Side-chain substitutions in a minibinder against RuvC

The target was the crossover junction endodeoxyribonuclease RuvC from Thermodesulfobacteriota.

Target sequence: MRVLGIDPGSRVTGFGLVEKGDVPLAWGVIRLKEKDLAQRLFRIYSEILAIIKQFEPEVIAFEEVIPETYPRAALKLGQAQGAALLAAAHAKIPVFFYHPLEIKKAITGYGNASKEQLRYMVINILGLEEELPVDASDALSVALYHLQNHKWENVSSS

Starting binder sequence: GEAERQRTKAQIIRLHEAERDRAKARGSPNAEAAYERNKAALPKYTLPFLLYVLEAAKRKAARQ

The predicted pose of the binder on its target:
């Protein structure tokens, strides 16, 4: 099972590809320099579609966009997520959405863990030896969460 | 308490040392730097998080 995790953002979008057994295949960030929002969203779509074609993930996992104190920021995150969703739909890859607190709790043991604690766990679970950008760490954590929960949900008791 | 916290850190460090040594044996050029970064992060963590780190490190070591 290959899972592509996405951390959407209109300026920086993180991605992380994890195979069953906690095997990291690829990760990074897509830095969006275009001044025009529509062009940045098109770049997100195009880059994610290229990643899908290259690595053939069976699932794409997203962190839910949760409205917070900053509604404009949440709107832009939703637009960026929408662009990535279009790439998944184009490639006919099933998508799953996960709550940020549930991801953090599963990876670090508690929901109020810092971004640094989450990154520490991601690095050590995957055995990464390089420094990991925050957005790539967040994307990898979503993929890890799916692998942990998707296996449990797919186990037939009958 | 603080004594348990220090014992837990010591156990994590030993597991990280073993991982570093395995990575060096495989020819990994970043094994020592990765170990030092992981070790340097531990002093800031509370016991509940360190216990979770320790259990994750044990599970990873058991797969080796």
């Amino acid at each position: 099972m290959r899972v592509l995790g996405i951390d959407p953002g209109s300026r920086v979008t993180g991605f992380g590809l994890v195979e069953k057994g906690d095997v990291p295949l690829a990760w990074g960030v897509i830095r969006l320099k275009e001044k025009d929002l529509a062009q940045r969203l098109f770049r997100i779509y195009s880059e994610i579609l290229a990643i899908i074609k290259q690595f053939e993930p069976e699932v794409i996992a997203f962190e839910e966009v949760i409205p917070e104190t900053y509604p404009r920021a949440a709107l832009k995150l939703g637009q960026a997520q929408g662009a990535a969703l279009l790439a998944a739909a184009h490639a006919k890859i099933p998508v799953f959405f996960y709550h940020p607190l549930e991801i953090k709790k599963a990876i670090t043991g508690y929901g109020n863990a810092s971004k640094e604690q989450l990154r520490y766990m991601v690095i050590n679970i995957l055995g990464l030896e390089e420094e990991l950008p925050v957005d790539a760490s967040d994307a990898l954590s979503v993929a890890l969460y799916h692998l942990q929960n998707h296996k449990w949900e797919n186990v037939s008791s009958s | 308490g603080e004594a348990e916290r220090q014992r837990t850190k010591a156990q994590i460090i030993r597991l990280h040392e073993a991982e570093r040594d395995r990575a060096k044996a495989r020819g990994s050029p970043n094994a020592e730097a990765a170990y030092e970064r992981n070790k340097a992060a531990l002093p800031k963590y509370t016991l509940p998080f360190l216990l979770y780190v320790l259990e994750a490190a044990k599970r990873k070591a058991a797969r080796q």

Nothing here rests on a binding experiment: every structure and every outcome is a computed prediction.

Step 1, F49V, was predicted to be strongly deleterious relative to the starting design. Phe49, in the binder's third helix, had rested against Thr108, Tyr110, Gln117 and Met121 of the target. With valine there, the binder could not be placed reliably on the target. A short, branched side chain probably could not span the surface covered by a phenyl ring, and valine is also less suited to a helix. The starting design was retained.

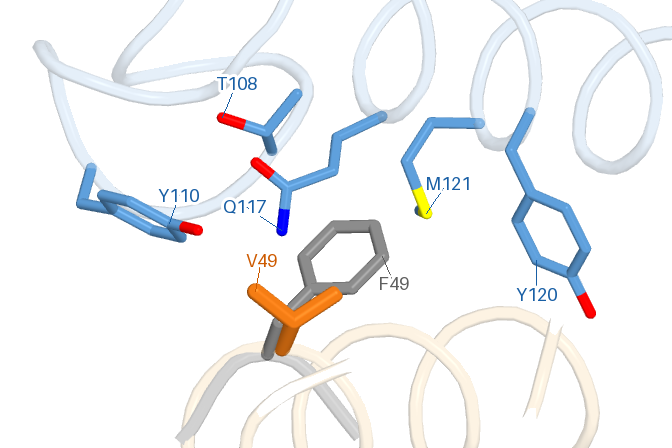
F49V laid onto the earlier design's pose, with the old side chain in gray, the new one in orange, and target residues Thr108, Tyr110, Gln117, Tyr120 and Met121 in blue. Dashes in these pictures mark polar contacts in a single prediction; the text follows the consensus of the predictions, so the two can differ.

In step 2, N30K came out ahead of the starting design in the prediction. Asn30, in the binder's second helix, had only grazed the target's loop residues Glu129 and Glu130, whereas the lysine formed a salt bridge with Glu130. Its longer reach and positive charge were a plausible match for this acidic loop. The variant carrying Lys30 became the best design so far.

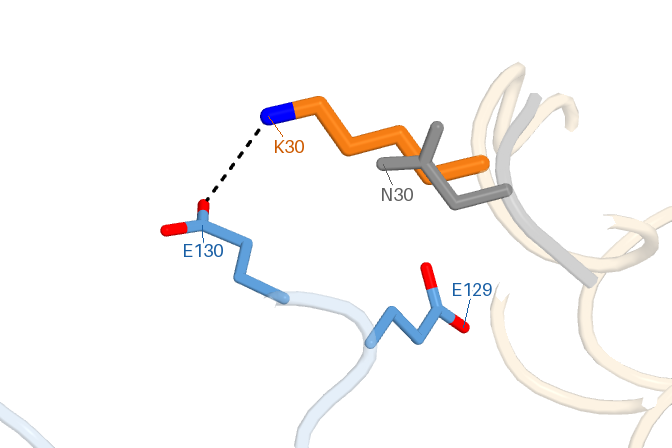
N30K beside Glu129 and Glu130 of the target.

Step 3, N38Q, gave a much poorer predicted binder than the best design so far. Asn38, in the binder's second helix, had lain against the target's Tyr120 and hydrogen-bonded to it through its own backbone. The glutamine variant yielded no trustworthy model of the complex. Glutamine keeps the amide and adds just one methylene group, so the result suggested that there was little room for extra length here. Asn38 stayed.

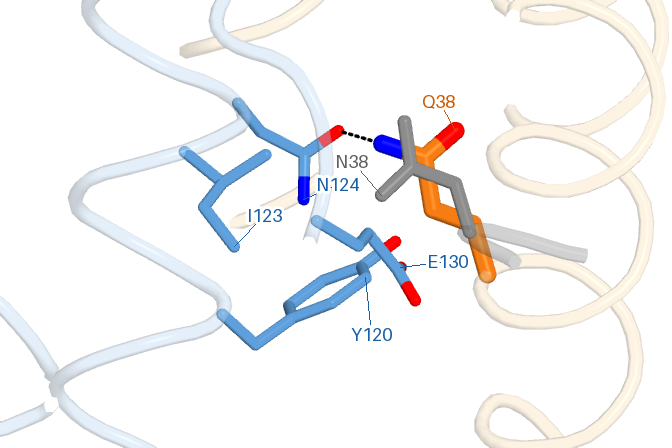
N38Q with target residues Tyr120, Ile123, Asn124 and Glu130.

Step 4, F49L, was predicted to impair binding severely. In the best design so far, the binder's Phe49 contacted Thr108, Gln117 and Met121 of the target; with leucine, the binding mode was uncertain. Leucine is hydrophobic, larger than valine and comfortable in a helix, so those properties were apparently not enough. The site seemed to need the breadth or flat shape of the ring, and the substitution was discarded.

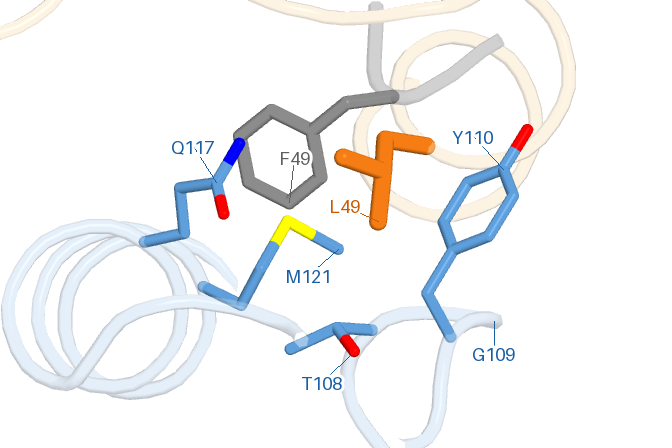
F49L among target residues Thr108, Gly109, Tyr110, Gln117 and Met121.

In step 5, R37K came out far behind in the prediction. Arg37, in the binder's second helix, had made a hydrogen bond to the backbone of the target's Glu129 while lying against Glu131. Lysine replaced these contacts with a salt bridge to Glu131. Both side chains are positive, so the difference probably lay in arginine's longer reach and its flat guanidinium group, which can donate hydrogen bonds in several directions. A new salt bridge need not repay what a substitution removes. Arg37 was kept.

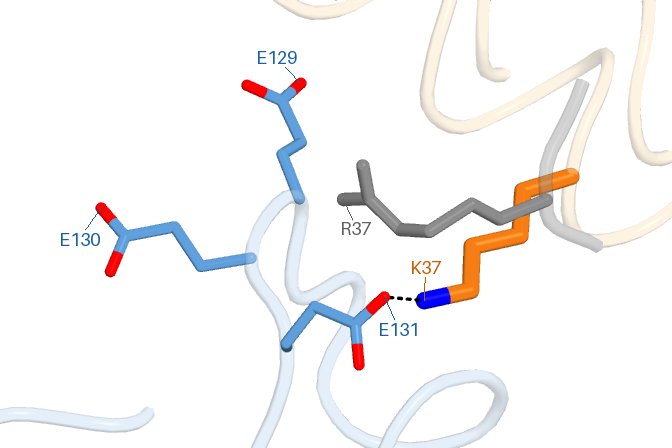
R37K next to the target's Glu129, Glu130 and Glu131.

Step 6, K30Q, was predicted to be deleterious. The salt bridge between the binder's Lys30 and the target's Glu130 disappeared, and glutamine made only glancing contact with Glu129 and Glu130, as the original asparagine had. Two neutral amides of different lengths had now fared worse than lysine, which supported the idea that charge mattered here. The best design so far kept Lys30.

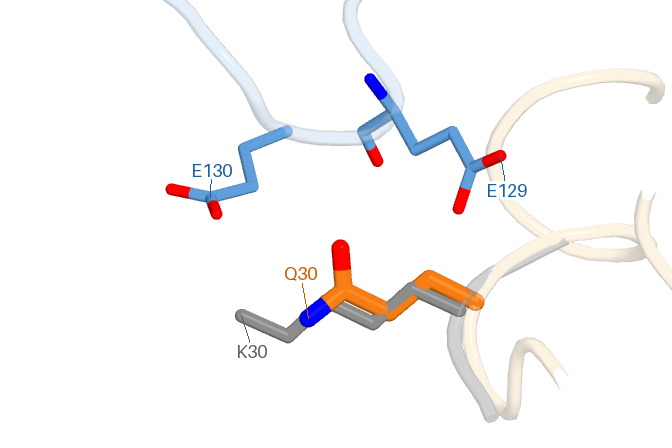
K30Q with target residues Glu129 and Glu130.

Step 7, K60L, produced a far poorer predicted binder. Lys60, in the binder's third helix, had only brushed the target's Asn124, Ile125, Leu126 and Gly127, yet the leucine variant could not be positioned with any confidence. Such light contacts did not explain so large an effect. Lys60 remained in place.

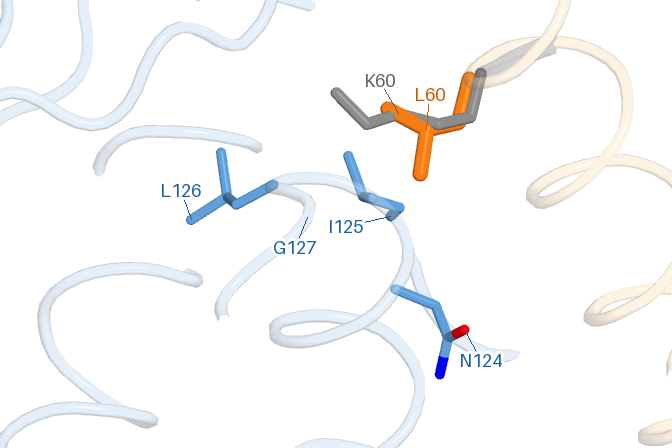
K60L laid onto the earlier design's pose, near target residues Asn124, Ile125, Leu126 and Gly127.

In step 8, F49Y was predicted to be highly deleterious. The binder's Phe49 had sat against the target's Thr108, Gln117 and Met121, and no dependable arrangement of the two proteins emerged with tyrosine. The ring was preserved this time, and the only addition was a hydroxyl at its tip. That group may have crowded the site or been costly to shield from water. The substitution was not carried forward.

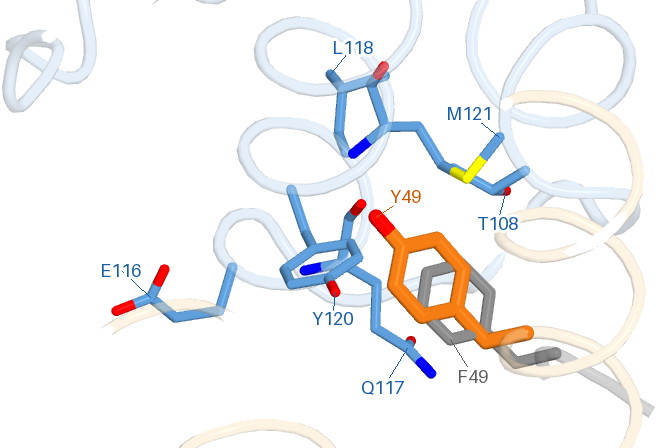
F49Y superposed on the earlier design's pose, with target residues including Thr108, Gln117, Tyr120 and Met121.

Step 9, R63M, was predicted to be about neutral. Arg63, near the end of the binder's third helix, had lain against the target's Asp22 and formed a salt bridge with it. Methionine lost both interactions and made only marginal contact with the target's Gly21. The salt bridge therefore seemed to contribute little, as is often true of charge pairs near a mobile chain end. With nothing gained, the best design so far retained Arg63.

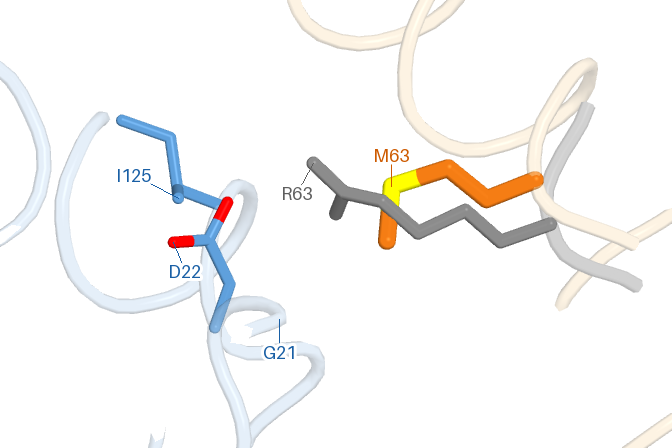
R63M with the target's Gly21, Asp22 and Ile125.

Step 10, Y45E, fell far behind in the prediction. Tyr45, in the loop between the binder's second and third helices, had leaned on Gln117 and Tyr120 of the target. With glutamate, the binder's placement became unreliable. The likely cost was the exchange of a broad aromatic surface for a smaller, charged group that prefers to stay in water. This substitution was dropped.

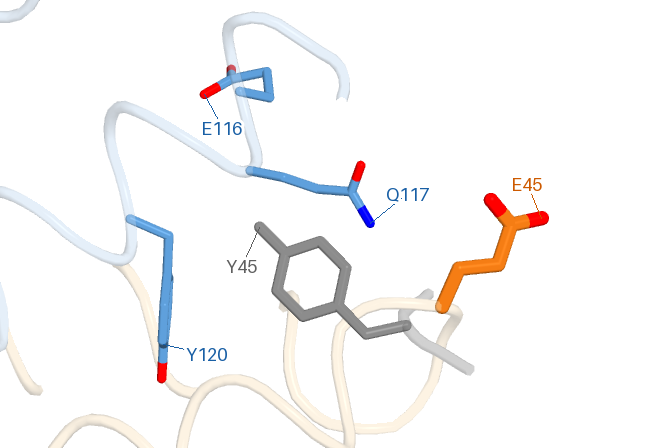
Y45E laid onto the earlier design's pose, beside target residues Glu116, Gln117 and Tyr120.

In step 11, A56F was predicted to improve binding. Ala56, in the binder's third helix, had scarcely reached the target's Met121 and Ile125. Phenylalanine packed against both, and against Asn124 as well, suggesting that it covered a largely nonpolar patch that alanine had left unused.

Other contacts shifted with it. The binder's Tyr52 and Lys60 gained hydrogen bonds to the target backbone at Ile107 and Asn124, respectively. Meanwhile, the binder's His16 lost a hydrogen bond to the target's Asn124, the backbone of its Asn38 lost one to the target's Tyr120, and its Val53 no longer rested on the target's Met121. The outcome thus reflected the new ring together with these adjustments. The variant with Lys30 and Phe56 became the best design so far.

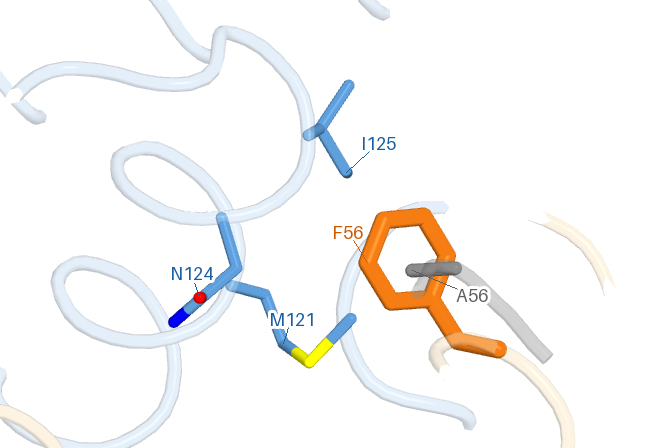
A56F with Met121, Asn124 and Ile125 of the target.

Step 12, F49D, gave a much poorer predicted binder than this updated design. The binder's Phe49 had been in contact with the target's Thr108, Tyr110, Gln117, Tyr120 and Met121, and the aspartate variant had no convincing docked position. A short carboxylate side chain would be expected both to give up the ring's packing and to bring a charge close to nonpolar groups. Phe49 was kept.

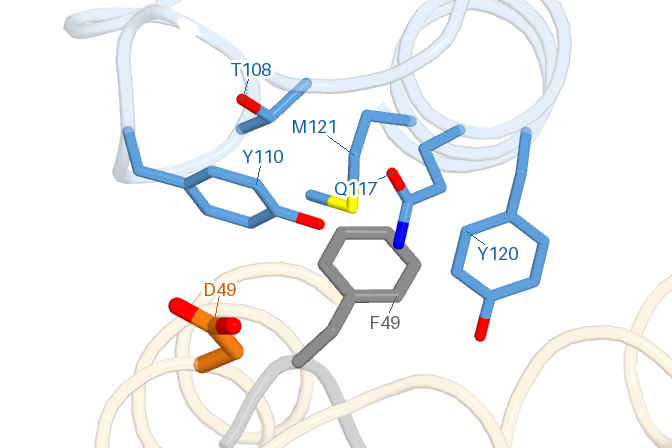
F49D among target residues Thr108, Tyr110, Gln117, Tyr120 and Met121.

Step 13, L42V, was predicted to impair binding. Leu42, in the binder's second helix, had rested on the target's Tyr120. Valine did so too, and the binder's His16 gained packing against the same tyrosine, so the contacts alone did not account for the result. Valine's shorter reach or lower helix propensity may have been responsible. The leucine stayed.

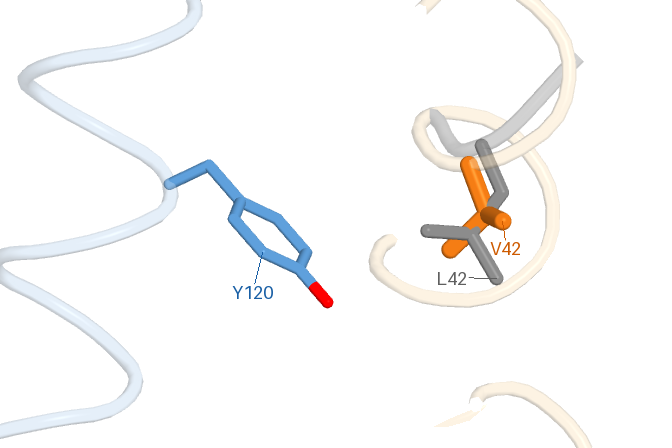
L42V beside the target's Tyr120.

In step 14, Y45F was predicted to be beneficial. Like the tyrosine before it, the phenylalanine in this binder loop lay against the target's Gln117 and Tyr120. Elsewhere, the binder's Phe49 lost its packing against the target's Tyr120, and its Tyr52 lost a hydrogen bond to the target backbone at Ala106. No added contact explained the gain. Taken with Y45E, the result suggested that the ring was the useful part, and that it may have been easier to bury without a hydroxyl. Phe45 joined Lys30 and Phe56 in the best design so far.

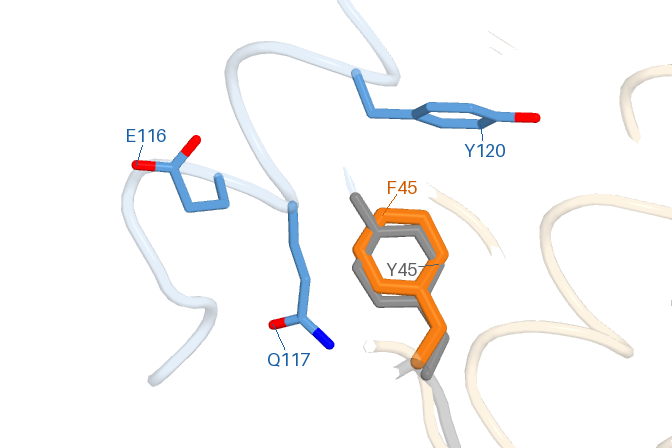
Y45F with target residues Glu116, Gln117 and Tyr120.

Step 15, A23R, came out roughly level in the prediction. Ala23, in the binder's first helix, had made little contact with the target's Glu129. Arginine lay along that glutamate, formed a salt bridge with it and hydrogen-bonded to the target backbone at Gly127. The cost of ordering and partly dehydrating a long, charged side chain may have cancelled the value of these interactions. A richer set of contacts did not make a better predicted binder, and Ala23 was retained.

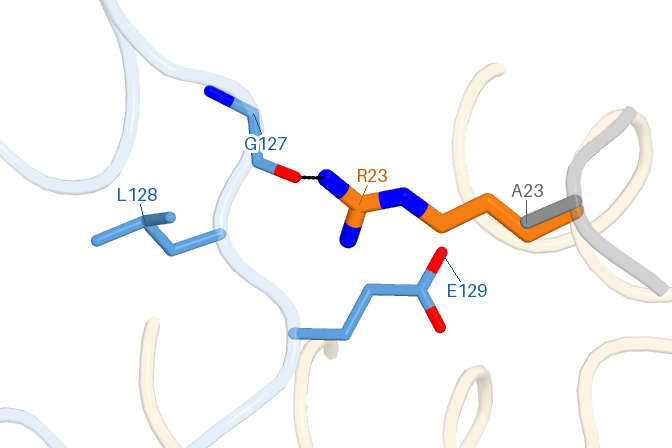
A23R near the target's Gly127, Leu128 and Glu129.

Step 16 repeated F49Y, now alongside Phe45 and Phe56 in the binder, and it was again predicted to be strongly deleterious. Phe49 had contacted the target's Thr108, Tyr110, Gln117 and Met121. This time the variant could be placed: tyrosine still lay against Thr108, Tyr110 and Gln117 and added a hydrogen bond to the backbone of Gln117, but it no longer packed against Met121. Accommodating the hydroxyl may have drawn the ring away from a more valuable nonpolar contact. The binder kept Phe49.

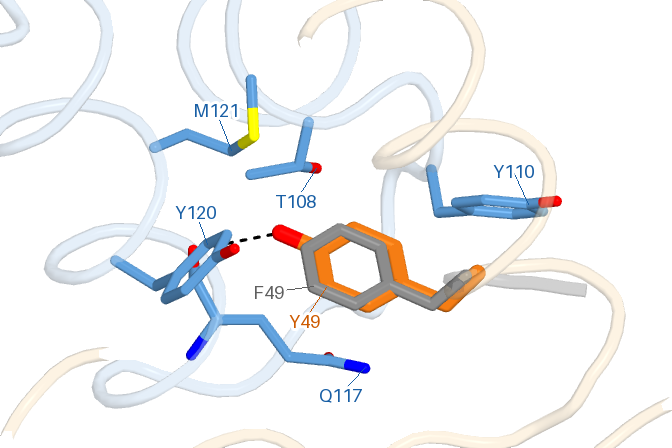
F49Y with target residues Thr108, Tyr110, Gln117, Tyr120 and Met121.

The best design overall was the one from step 14, carrying N30K, Y45F and A56F. It came out far ahead of the starting design in the prediction, and its interface was modelled with confidence.

Final binder sequence: GEAERQRTKAQIIRLHEAERDRAKARGSPKAEAAYERNKAALPKFTLPFLLYVLEFAKRKAARQ

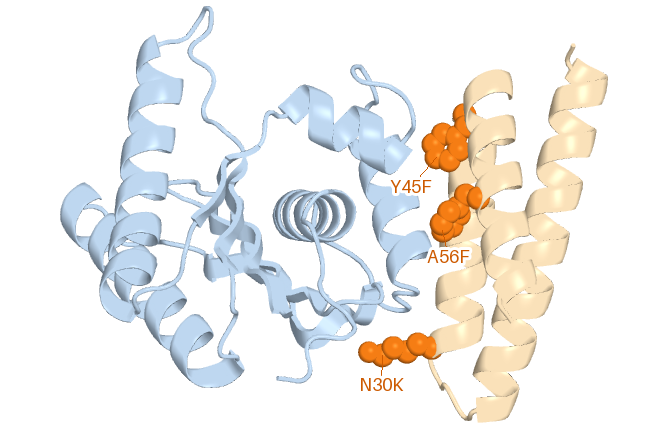
The whole final complex, with the target in pale blue, the binder in pale orange, and the substituted binder side chains Lys30, Phe45 and Phe56 as orange spheres.

Against this target, the predictions favored phenyl rings along the helix bearing Gln117, Tyr120, Met121, Asn124 and Ile125. At binder position 49, phenylalanine was far preferable to valine, leucine, aspartate and even tyrosine. It was also preferred to tyrosine at position 45, where glutamate was very costly, and to alanine at position 56. Around the target's Tyr120, the binder's Asn38 was favored over the longer glutamine and its Leu42 over the shorter valine. The binder's Tyr52 also lay in the interface, although no substitution tested its importance.

Opposite the target's acidic loop, Glu129 to Glu131, the predictions favored positive side chains in particular places: lysine at binder position 30 for a salt bridge, and arginine at position 37, where it reached the target backbone. They also preferred lysine to leucine at binder position 60, for reasons that remained unclear. Adding a salt bridge at position 23 or removing one at position 63 made little difference. The changes to avoid, by these predictions, were shrinking the central hydrophobic side chains, adding polar groups to the rings at positions 45 and 49, removing the charge at position 30, and making seemingly conservative exchanges at positions 37 and 38.